# Designing a minibinder against a Sulfurimonas transglycosylase SLT domain-containing protein

A surface that mixes exposed hydrophobic side chains, charged groups and open loop backbone poses a chemical problem: a binder must cover the nonpolar parts while giving any polar group it buries a partner. Such a site, on a transglycosylase SLT domain-containing protein from an unclassified Sulfurimonas, was the target of a 94-residue minibinder. All structures and binding effects described here were predicted by computation, not measured.

Target, possibly one domain of the protein: MYYGLISQNDIYKAVDRVVECLGGGAAAKMLLLETSAAETDMGDAHDLTWNTGIGLMQFDKIGFDDVKIRTSQAKKQKVKECFGVDIDKVIHTDLRWSPLLSVIFARLKYLLVPNAIPNTIGGRAEYWKRWYNSSLGKGTPEHYLAMAQKNNLIA

Starting binder: MKAEKLVEDVTEYFMELIEEKIKKAKSKGPEKLFYYSGAYTIELVREFEKYFKKAVKKYGIDDEKEIEKIKEELLQKFITEFRKQLKQLEKDDQ

The binder initially met the target with its second and third helices and the loop preceding the second. The helices gathered around target W97 and the target's N-terminal segment, while the loop lay against target F83. Each candidate was made from, and compared with, the current lead, at first the starting design. Substitutions always refer to the binder.

1. According to the structural model, L75→Y decreased binding to the target. Both leucine and tyrosine packed against target W97 from the third helix, but binder V45 lost its contact with W97, and binder Q76 its contact with target Y2. The larger ring probably crowded its neighbours, and it was not retained.

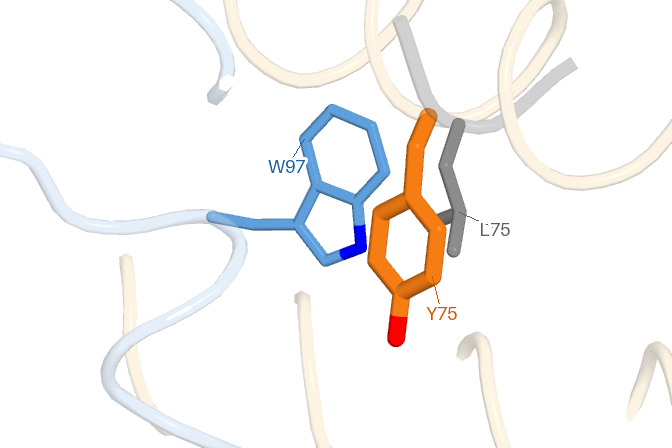
L75→Y is shown beside target W97, with the old side chain in gray, the new one in orange and the target in blue. The close-ups each come from a single predicted structure, whose polar contacts are dashed; the description keeps to bonds found in a majority of the models.

2. E72→K likely disfavored complex formation. This third-helix glutamate had formed a salt bridge with target R96 and rested on W97, whereas lysine reached only target W50. Binder Q76 also lost hydrogen bonds to the backbone of target M1 and G4. A positive charge near R96 was a plausible cause, and the current lead stood.

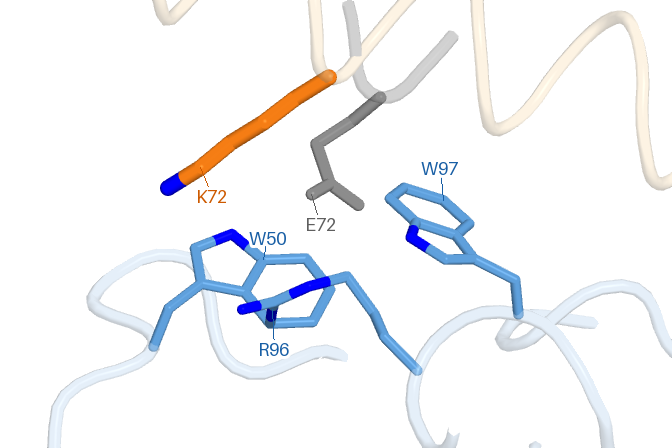
E72→K is shown with target W50, R96 and W97.

3. The K84→F variant, modelled in complex with the target, seemingly bound about as well as the current lead. Lysine had lain against target I6 from the third helix, and phenylalanine only grazed it. The added hydrophobicity apparently found little to cover, so lysine stayed.

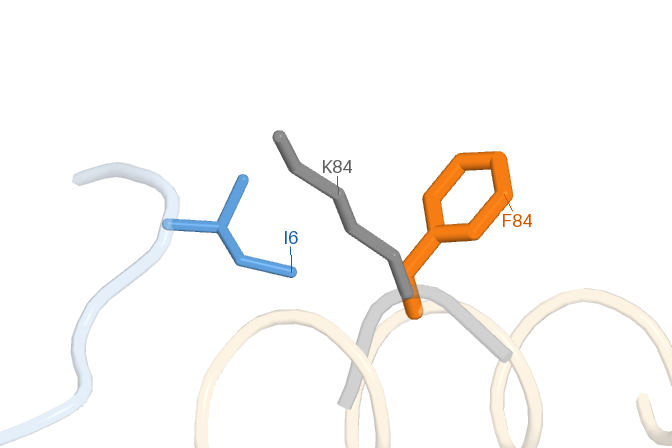
K84→F is shown next to target I6.

4. In the structural model, E72→F weakened binding. The ring packed against target Y2, L48 and W97, but the salt bridge to R96 disappeared, as did contacts from binder Q76 and T80 to target G4. Lysine and phenylalanine had now both been rejected here, suggesting that the charge pair was worth more than extra nonpolar contact.

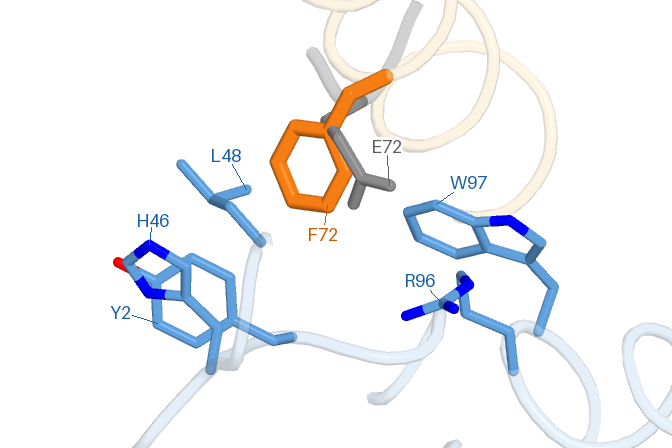
E72→F is shown among target Y2, H46, L48, R96 and W97.

5. R46→K/Q76→M likely disfavored complex formation strongly, and the pair was discarded. On the second helix, R46 had bonded to the backbone of target K89 and paired with D94. On the third, Q76 had hydrogen-bonded to the backbone of target M1, Y3, G4 and L5, a role that methionine, lacking an amide, cannot fill. The candidate had no reliable binding geometry, and the two effects could not be separated.

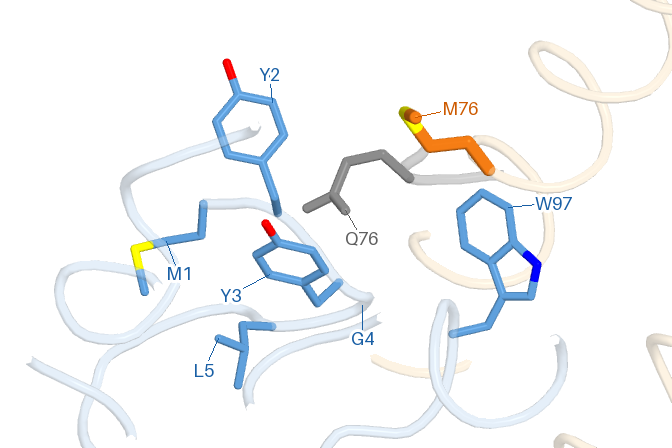
Q76→M is shown with target M1 through L5 and W97.

6. The modelled I42→K variant appeared to be a much weaker binder and was dropped. Isoleucine on the second helix had packed against target L101; with lysine, the binder could not be placed with confidence. The likely explanation was the cost of burying a charge at a hydrophobic contact.

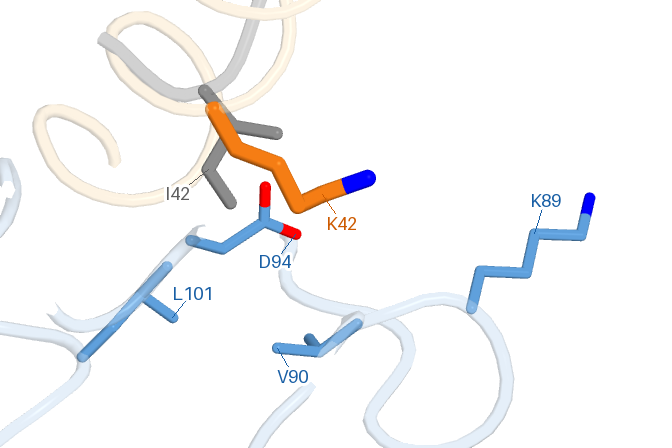
I42→K is shown near target K89, V90, D94 and L101.

7. According to the structural model, Y35→P greatly increased binding, and this candidate became the current lead. The loop tyrosine had covered target F83 and G84, whereas proline lay against R17. Its neighbours changed partners too: binder F34 left target F83 and L100 and gained K13 and A14, while binder Y36 took up F83. Proline restricts backbone rotation and may have held the loop in this better-fitting arrangement.

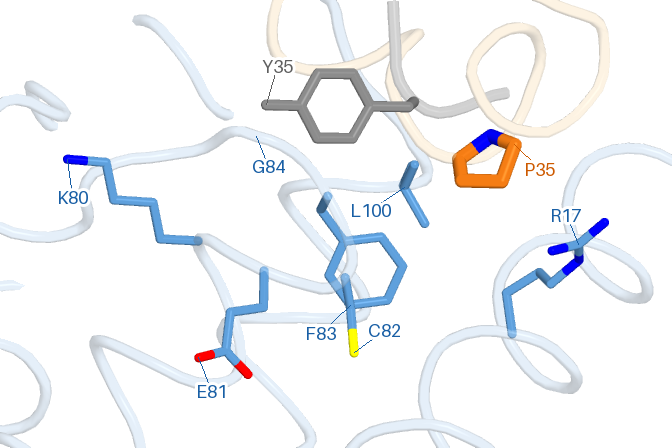
Y35→P is shown with target R17, K80 through G84 and L100.

8. Y36→N/R46→K likely made complex formation much less favorable, and neither was kept. The loop tyrosine had packed on target F83 and G84, which asparagine scarcely reached. Lysine, shorter than arginine and with fewer hydrogen-bond donors, kept neither the K89 bond nor the D94 salt bridge. Binder F34 and P35 also lost contacts, and either substitution could have caused the decline.

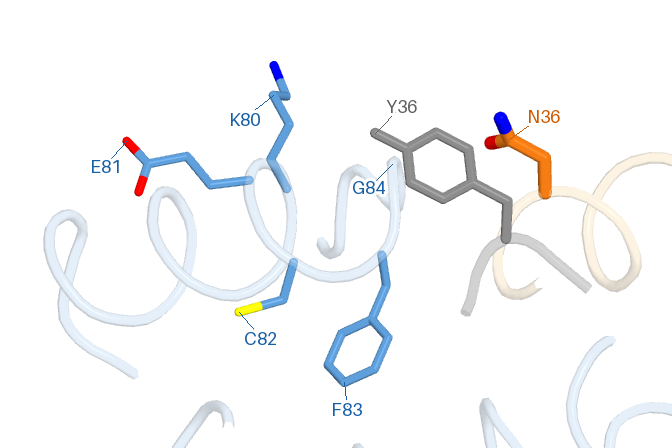
Y36→N is shown beside target K80 through G84.

9. In its modelled complex, T41→I was seemingly no different as a binder. Both β-branched residues packed against target W97 and S98 from the second helix, although binder R83 lost a hydrogen bond to the W97 backbone. Shape may have mattered more here than the hydroxyl group, and threonine remained.

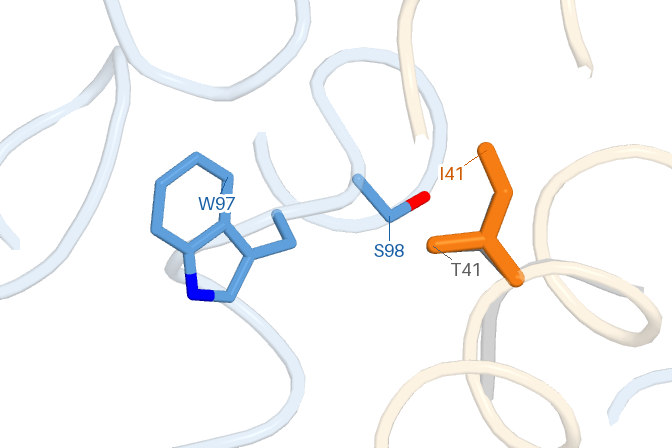
T41→I is shown against target W97 and S98.

10. The structural model indicated that A39→M sharply decreased binding. Alanine on the second helix had only brushed target F83, G84 and V85. Methionine packed against V85, but binder F34 lost target K13 and A14, and binder P35 lost R17. The long side chain probably displaced the adjoining loop, so it was not adopted.

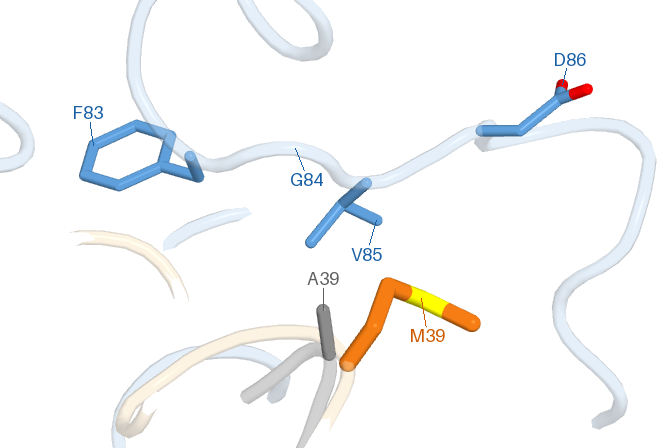
A39→M is shown with target F83, G84, V85 and D86.

11. P35→V likely disfavored complex formation by a wide margin. Valine contacted target F83 instead of R17, and binder R83 lost its bond to the backbone of target W97. Like the original tyrosine, valine lacks proline's backbone ring, which supported the idea that loop conformation mattered. Proline was retained.

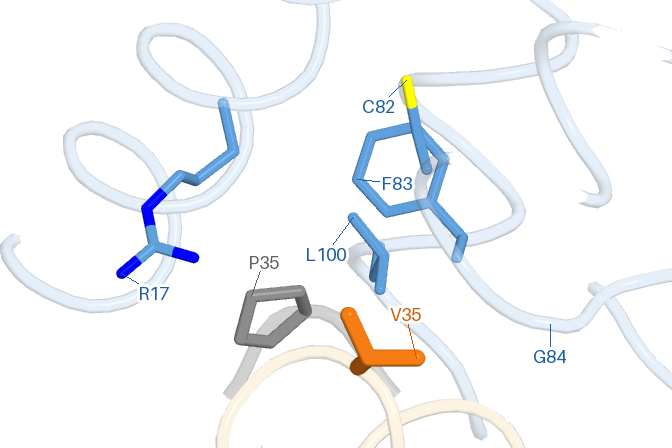
P35→V is shown with target R17, C82, F83, G84 and L100.

12. Modelled with the target, the Y36→T variant was seemingly a far weaker binder and was set aside. Threonine made no lasting contact where tyrosine had covered target F83 and G84. Binder P35 moved from target R17 to F83, and binder F34 left K13 and A14. This single change suggested that the large ring helped to position the whole loop.

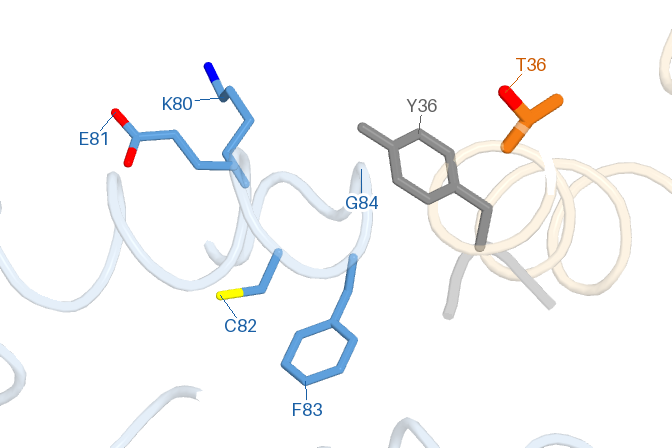
Y36→T is shown beside target K80 through G84.

13. According to the structural model, P35→V/E90→Y greatly reduced binding, leaving the current lead in place. Valine lay on target C82 and F83 rather than R17, and binder Y36 lost F83. On the third helix, tyrosine gave up the salt bridge from E90 to target K13 and found no stable partner. Since P35→V alone had already produced a large predicted loss, the cost of E90→Y remained unclear.

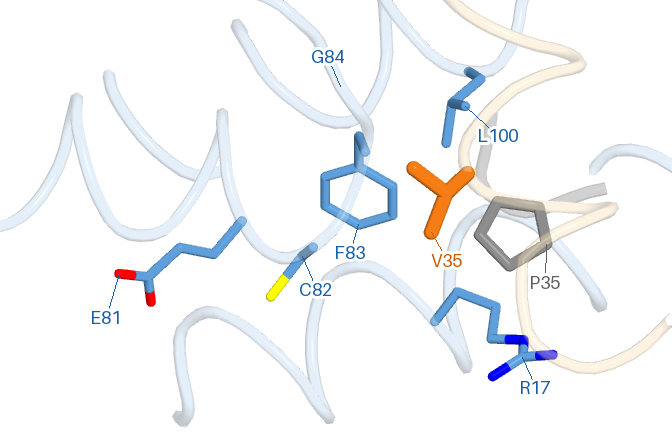
P35→V is shown with target R17, E81 through G84 and L100.

14. I79→V likely left complex formation essentially unaffected. Valine preserved the packing of this third-helix position against target G4 and W97, so isoleucine's extra carbon seemed dispensable. The current lead was unchanged.

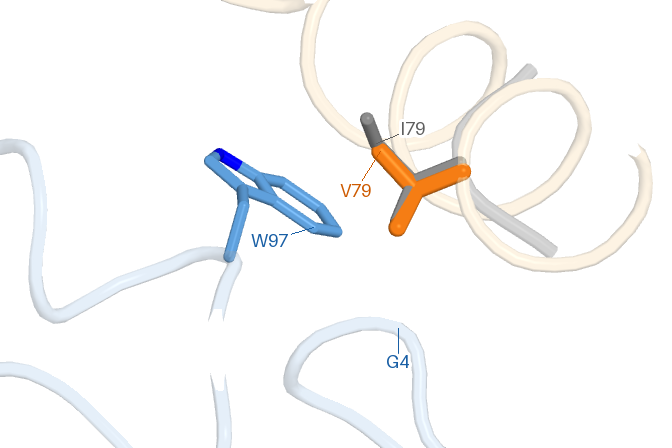
I79→V is shown with target G4 and W97.

15. The modelled G38→E/K84→R variant seemingly bound much like the current lead and did not replace it. Glycine on the second helix had hardly met the target; glutamate hydrogen-bonded to target S98 and packed on S98 and L100. Arginine loosened the contact with target I6. Binder P35 and Y36 gained hydrogen bonds while F34 lost target K13, A14 and R17, so gains and losses may have cancelled.

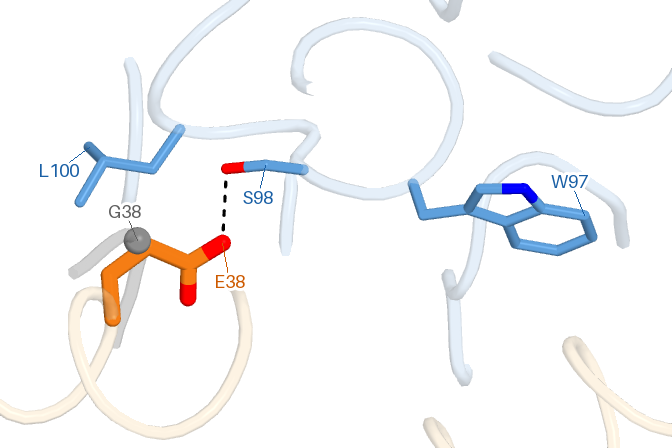
G38→E is shown near target W97, S98 and L100.

16. In the structural model, Y36→H/E72→D decreased binding severely, and both were discarded. Histidine hydrogen-bonded to the backbone of target G84 but no longer covered F83. Aspartate kept the charge and the W97 contact, yet bonded to target H46 instead of R96, perhaps for lack of reach. Binder F34 again lost contacts, and neither substitution could be singled out as the cause.

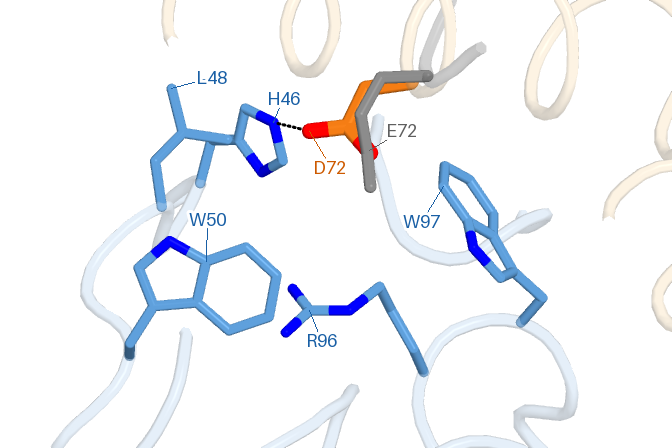
E72→D is shown among target H46, L48, W50, R96 and W97.

17. Y36→S likely disfavored complex formation heavily and was not carried forward. Serine made only glancing contact with target F83, and binder F34 lost target K13, A14 and R17. A new salt bridge from binder R83 to target D10 did not compensate. As with threonine, a small hydroxyl-bearing side chain seemed unable to replace tyrosine's broad aromatic face.

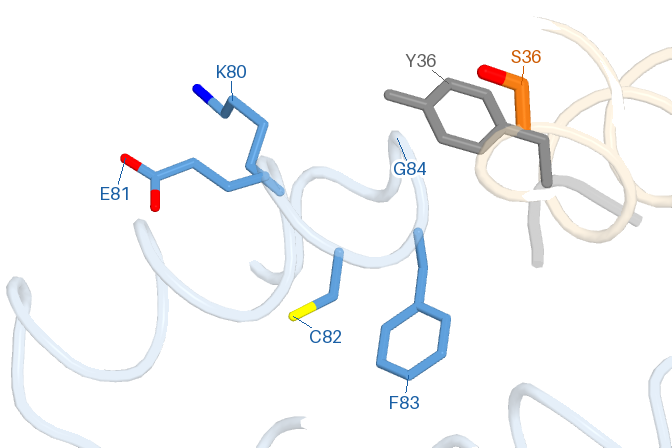
Y36→S is shown beside target K80 through G84.

18. The F34→Y/A39→V variant, modelled in complex with the target, was seemingly a stronger binder and became the current lead. Tyrosine kept the loop's contacts with target K13 and R17, added L100, and hydrogen-bonded to the backbone of A14. Valine packed against target G84 and V85, apparently filling space without the disturbance seen with methionine. Binder I79 lost its packing and binder R83 its bond to target W97. Neither substitution was tried alone, so the credit belonged to the pair.

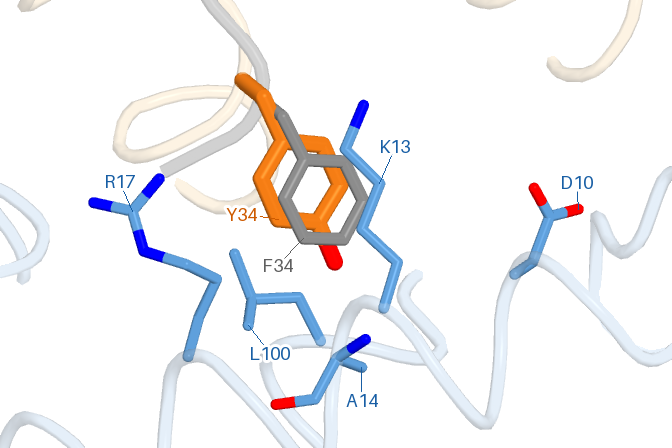
F34→Y is shown with target D10, K13, A14, R17 and L100.

The best design overall therefore carried F34→Y/Y35→P/A39→V. Its interface was modelled with confidence, and it was predicted to bind far better than the starting design.

Final binder: MKAEKLVEDVTEYFMELIEEKIKKAKSKGPEKLYPYSGVYTIELVREFEKYFKKAVKKYGIDDEKEIEKIKEELLQKFITEFRKQLKQLEKDDQ

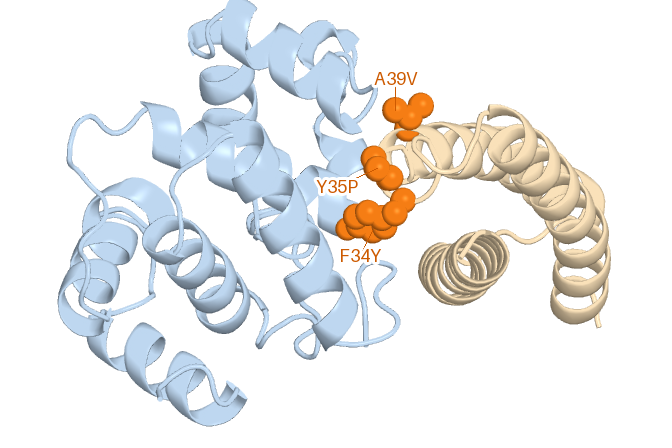
The final complex is shown with the target in pale blue, the binder in pale orange and the side chains that differ from the start as orange spheres.

For this target, the predictions favored a binder loop with proline at 35 between two aromatic residues: Y36 over target F83 and G84, and Y34 against K13 and R17, the latter paired with a compact valine at 39. They also favored hydrophobic I42 against target L101, with V45 and L75 around W97. The preferred models were anchored by binder E72 pairing with target R96, R46 with D94 and Q76 with the N-terminal backbone, although the last two were never changed alone. Binder positions 41, 79 and 84 tolerated the alternatives tried without predicted gain. The predictions argued against replacing P35, shrinking Y36, burying a charge at 42, removing the acid at 72, or placing side chains as large as methionine at 39 or tyrosine at 75.